The target was ribonuclease HII from the Microgenomates group.

Target sequence: MKFPNFSEEKKLWRKGIVYVIGVDEVGRGCFAGPVVAAAVIFKKGYKLDGGLLSKINDSKLVAPKLRKILSEEIKRKVLSFAISKVGISTINKIGIGKATQKAMRKCIMATIKRTTNQAKNRSLIFVLADGFHIRYIRGVGLSHQKGIIKGDQKSISIAAASIIAKVYRDKLMKKLNRKYPGYGFSRNKGYGTKYHQKAMRKYGLSDIHRTSFNLNKFL

Starting minibinder sequence: RPFTPEELDSYLDRASRYVESDLDAAESERGFAELLQEVIDAAAEKDPANPVENDDPDDLYIVLTGL

Backbone model:
């Protein structure tokens, strides 16, 4: 089984890129709740030392509790990170495709801003995105970004971003489960599981359902 | 859609296990991606003229439900 590693990052570092930004989103395909994105920058030349972060490479990452611990360690050890979300009103207004790109752009730009004055030279920045071609990132042209199919299985920077985004959104959906009981959000995270579809038939749509999706077909 | 109600129900059950299980993030995401690829392949076999083009694992339920 293949694990994410620094191969993509090392290629870019060898070419003189300093700030390789891994980005991923979570919740794009959910029927309810926001879409969340995270961006991560490892310091150029970063090496895993067999500590907790080497579990990013481990396909047998255990249970949500370990994921939470790993998310905190990533935040402590990386050069920079950011998390963004785009809420239901925006998703309903502009659609999930544009909303997801907005979330990714927000966390990429926030991560760049949090990096030192050296990040003013945008020729030193390169974005690795999971599965998507990111368009219209200000100051980062198409020659400085790459979509990687199954990128969270290949790039450790994308995998780290995926973990941070997942932990953040899962926590948010647990809070929303308390406010909107009966839909199963604490377990299904807003995805259209059979339980969630049954709950929609029984209770109708909540204020956090994405009405821009054609959810009426489930009522 | 090329799938029978029974086939869709089976796909939805399998997808729900990956979402609602206590598997780690990587195992759940692999299950999503593998299942989505299986659905894409099956749809292409049943209706080659109208392939499923959405290959984003996070969109599995969009694909399965036809949204």

All structures and binding effects described here were computed predictions rather than measurements.

## Round 1: D22V/I62Q

In the starting binder, loop residue D22 only grazed target A63 and P64, while I62 in helix 3 lay against target G29 and F213. D22V/I62Q was predicted to diminish binding greatly, and the starting design remained the current lead. The variant could not be placed reliably on the target. A polar amide may have suited the nonpolar surface at F213 poorly, although the effects of the two mutations were not separated.

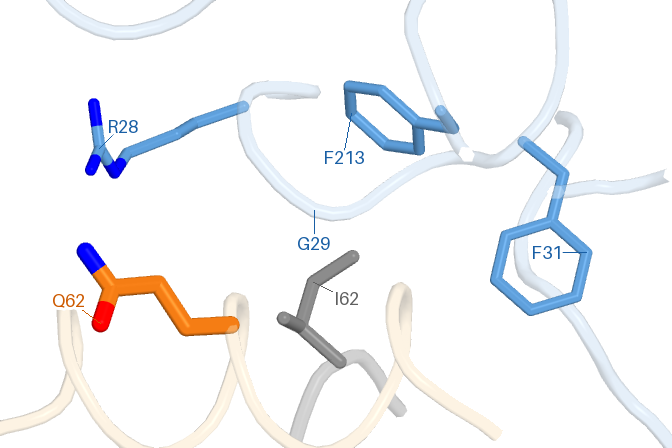
I62Q overlaid on the starting pose near target G29, F31 and F213, with the old side chain gray, the new one orange and target residues blue. Only one of the repeated predictions is pictured each time, with dashes for its possible hydrogen bonds; the text counts only contacts that most of the models share.

## Round 2: L12D

L12D replaced a helix 1 leucine that rested against target K194. The variant was inferior by the score and was set aside. No dependable pose emerged. Although aspartate could in principle pair with lysine, the leucine probably covered the hydrocarbon stem of K194, which a short, charged side chain would do poorly.

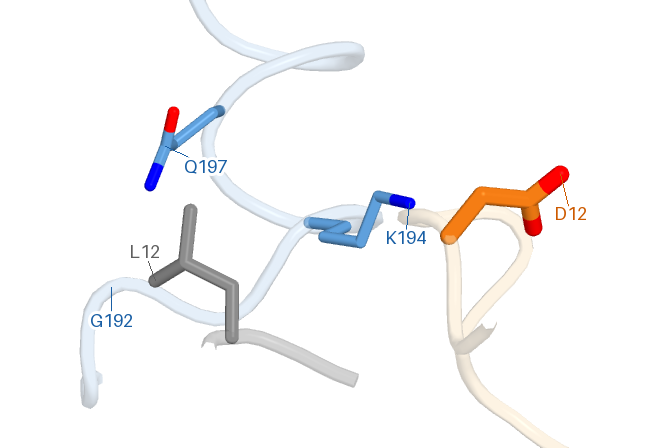
L12D superimposed on the starting pose beside target G192, K194 and Q197.

## Round 3: L12Y/L23D

L12Y/L23D altered the same leucine at target K194, together with a loop leucine that brushed target R67. Predicted binding fell sharply, and neither mutation was kept. The binding mode was uncertain. Tyrosine may have been too bulky beside K194, but the added charge in an already acidic binder loop could equally have been responsible.

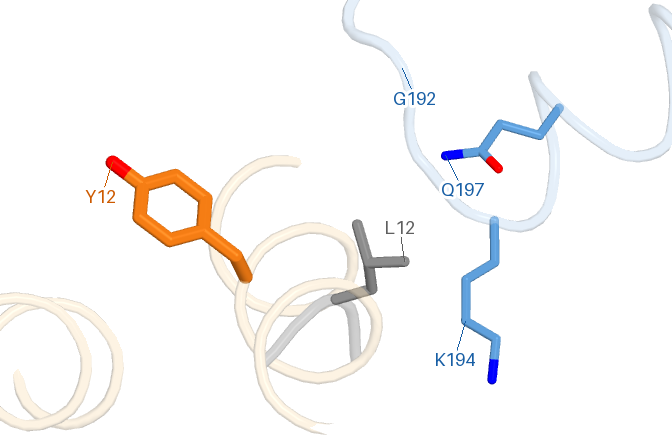
L12Y laid onto the starting pose, with target G192, K194 and Q197.

## Round 4: L23G/E29Q

Binder L23 made only glancing contact with target R67, and E29 in helix 2 sat near the similarly charged target D152. The score rated L23G/E29Q inferior to the current lead, which stayed in place. The model gave no trustworthy pose. Neutralizing E29 should have eased repulsion, so glycine may have cost more by loosening the loop, but neither mutation was tested alone.

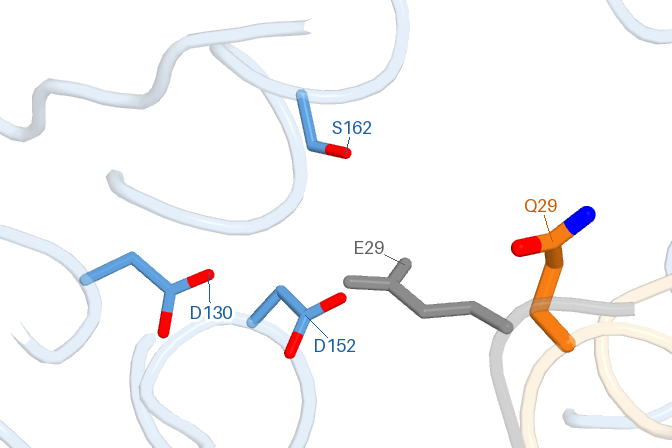
E29Q mapped onto the starting pose near target D130, D152 and S162.

## Round 5: S16D/I62L

S16D/I62L changed a helix 1 serine lying against target T193 and the isoleucine touching target G29 and F213. The pair was predicted to boost binding greatly and became the current lead.

Binder D16 kept the T193 contact and added a hydrogen bond to the backbone of target K194, a natural role for a carboxylate. L62 retained both neighbours and also reached target F31, suggesting that leucine's branching fitted this aromatic patch better. Elsewhere, binder D22 settled against target P64, while binder D13 ceased to pack against K194. Either mutation, or both, could have supplied the gain.

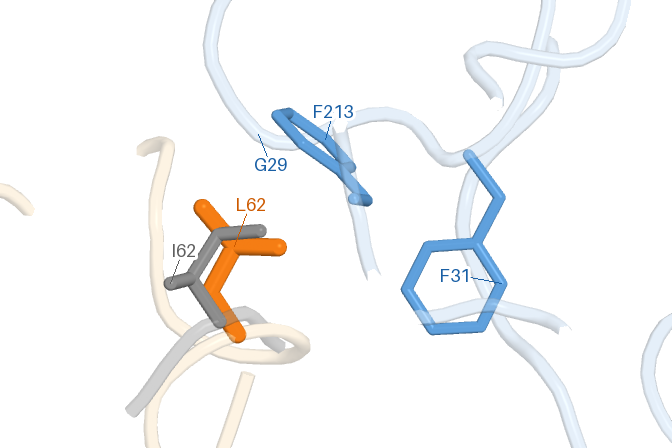
I62L among target G29, F31 and F213.

## Round 6: R30L/Y61Q

Binder R30 in helix 2 touched target M1, and Y61 in helix 3 lay across target Y191, G192 and T193. R30L/Y61Q proved far inferior by the score and was dropped. No convincing complex was obtained. Glutamine probably could not replace the broad face of the tyrosine ring, though R30L may also have contributed.

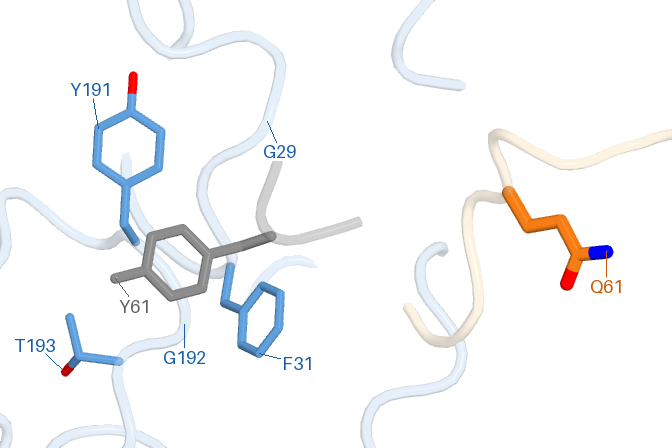
Y61Q overlaid on the earlier pose beside target Y191, G192 and T193.

## Round 7: D56M

D56M removed a loop aspartate that formed a salt bridge with target R28 and contacted target F132 and H133, while lying near the acidic target E25. This single mutation was predicted to diminish binding severely, leaving the current lead unchanged. Its pose was unresolved. Losing the aspartate's polar interactions apparently outweighed any relief of repulsion from E25.

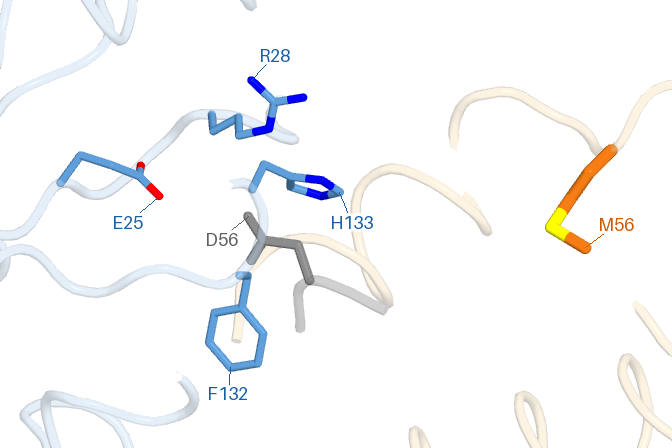
D56M superimposed on the earlier pose among target E25, R28, F132 and H133.

## Round 8: N54S

In the same binder loop, N54S shortened a side chain that hydrogen-bonded to target H133. The score was essentially unchanged, and N54 was retained. Serine found no lasting partner. Binder D22 and D59 also lost their packing against target P64 and R28, respectively, and binder D58 lost its backbone hydrogen bond to target G29. These contacts, like the bond from N54, therefore seemed to contribute little.

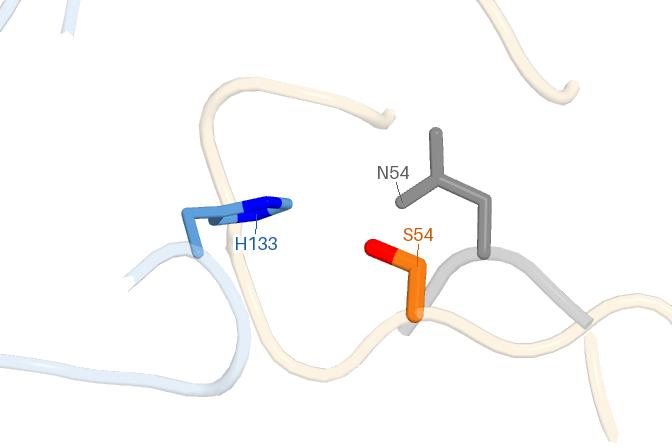
N54S next to target H133.

## Round 9: S28Q

S28Q lengthened a helix 2 residue that had no persistent contact with the target. Superior by the score, this variant became the current lead. Glutamine hydrogen-bonded to target K166, probably spanning a gap too wide for serine. Binder A25 also gained contacts with target S162 and K166, and the backbone of binder D22 bonded to target R67. Further away, binder D56 no longer lay close to target E25, and binder D58 lost its contacts with target G27.

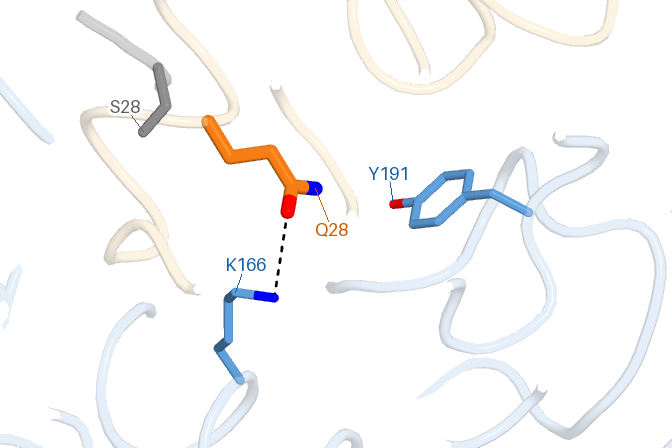
S28Q near target K166 and Y191, with the old binder laid onto the new pose.

## Round 10: E29R/D58A

E29R/D58A replaced two acidic binder residues. E29 now faced the carboxylates of target D24, D130 and D152. Loop residue D58 sat near target E25, touched target R28 and shared a backbone hydrogen bond with target G29. Together, the mutations were predicted to boost binding, and both were carried forward.

Binder R29 formed salt bridges with all three target aspartates, packed against D152 and hydrogen-bonded to the backbone of target E25. A58 kept only the R28 contact. The binder's own D24 came to rest on target S59 and R67, while binder R30 left target M1. Turning repulsion into attraction at the acidic cluster was a plausible cause, but removing the charge at position 58 may also have helped.

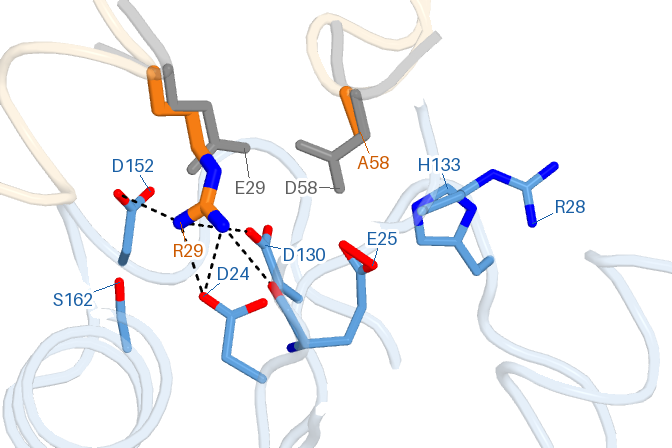
E29R/D58A with target D24, E25, R28, D130 and D152.

## Round 11: D24L/T65Q

Binder loop residue D24 lay against target S59 and R67. T65 in helix 3 touched target F31 and F218 and bonded through its backbone to target K217. With D24L/T65Q, predicted binding diminished steeply, so the current lead stood. No reliable pose was available to divide the blame. Leucine removed a negative charge near R67, while glutamine may have been too long and polar for the two phenylalanines.

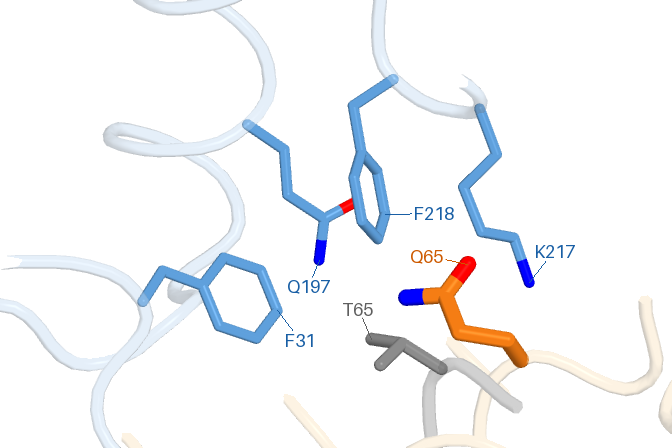
T65Q laid onto the earlier pose near target F31, K217 and F218.

## Round 12: D22N/Y61E

Binder D22 now touched target P64 and held target R67 through a salt bridge and a backbone hydrogen bond, while Y61 still covered target Y191, G192 and T193. The score placed D22N/Y61E far below the current lead, and it was discarded. Its placement was uncertain, but the loss of either the charge or the ring could have explained the result. Rounds 1 and 6 were consistent with this, without isolating either position.

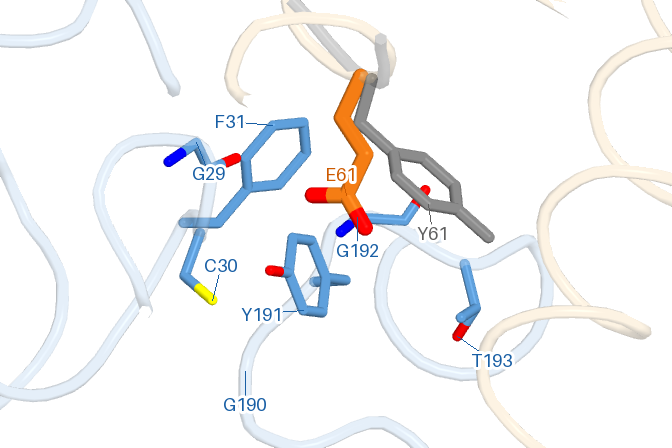
Y61E mapped onto the earlier pose beside target F31, Y191, G192 and T193.

## Round 13: D56I

D56I exchanged the loop aspartate, which at this stage contacted target F132 and hydrogen-bonded to target H133. The variant was far inferior by the score and was not adopted. It yielded no credible pose. As with methionine, a nonpolar side chain could not supply a hydrogen bond, suggesting that this position depended on a small polar group, for target contact or for loop shape.

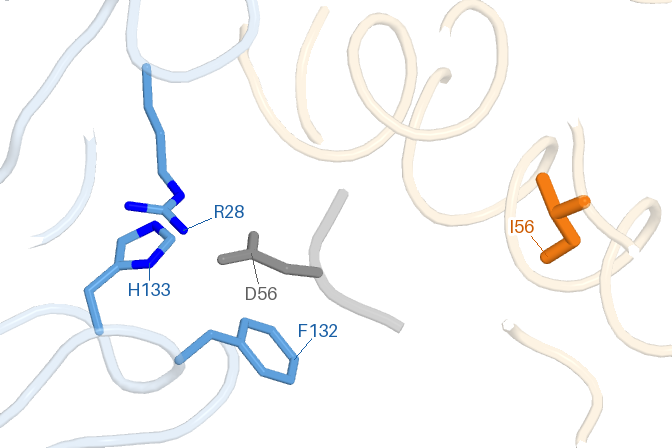
D56I overlaid on the earlier pose with target R28, F132 and H133.

## Round 14: A58G

A58G removed the methyl group of a loop alanine resting on target R28. Predicted binding hardly moved, and alanine was kept. Glycine gave up that contact but restored the backbone hydrogen bond with target G29, while binder D56 lost its packing against target F132. These small changes may have cancelled out.

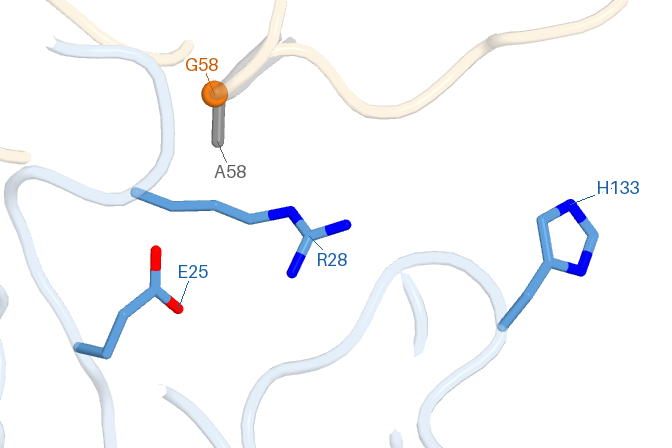
A58G near target E25, R28 and H133.

## Round 15: D16S/D24E

D16S/D24E changed two binder aspartates: D16, which touched target T193 and bonded to the K194 backbone, and D24, which lay against target S59 and R67. The combination was predicted to diminish binding greatly and was rejected. S16 lost the hydrogen bond and only skimmed T193, while E24 kept R67 but lost S59. Binder D56 and P57 also parted from target F132. The result supported a role for the D16 hydrogen bond, although the longer glutamate may have fitted poorly as well.

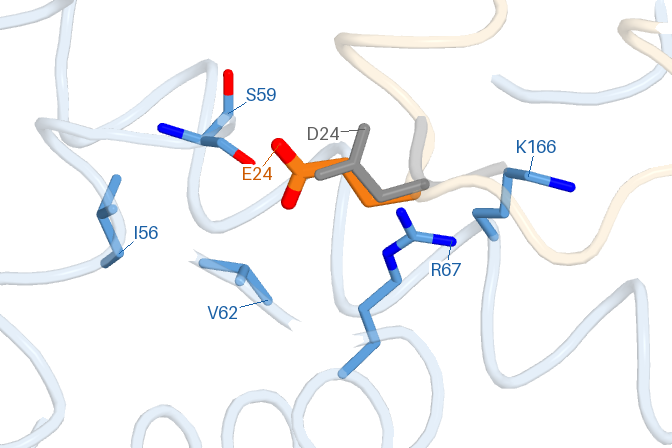
Binder D24E beside target S59, V62 and R67.

## The final design and the target's preferences

The best design was that of round 10. It carried S16D/S28Q/E29R/D58A/I62L, had a confidently modelled interface and was far superior to the start by the score.

Final sequence: RPFTPEELDSYLDRADRYVESDLDAAEQRRGFAELLQEVIDAAAEKDPANPVENDDPADLYLVLTGL

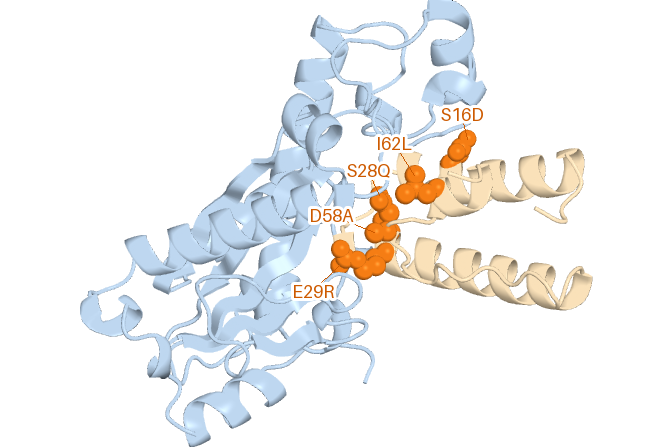
The final complex, with the target pale blue, the binder pale orange and the side chains of S16D/S28Q/E29R/D58A/I62L as orange spheres.

The predictions favored a binder that matched each region of the target in charge and shape. In helix 1, this meant leucine at position 12 against target K194 and aspartate at 16 bonding to its backbone. In helix 2, it meant glutamine at 28 reaching target K166 and arginine at 29 in the cluster of target D24, D130 and D152. Near the binder's C-terminus, the aromatic Y61 covered target Y191 to T193, while L62, T65 and L67 shared the patch formed by target F31, F213 and F218. In the loops, the preferred design kept aspartates at 22 and 24 near target R67 and at 56 beside target H133, whereas serine at 54 and glycine at 58 were tolerated.

The clearest things to avoid, each tested alone, were a hydrophobic residue at 56 and aspartate at 12. The predictions also disfavored replacing the ring at 61, placing glutamine at 62 or 65, and altering loop positions 22 to 24, although that evidence came only from paired mutations.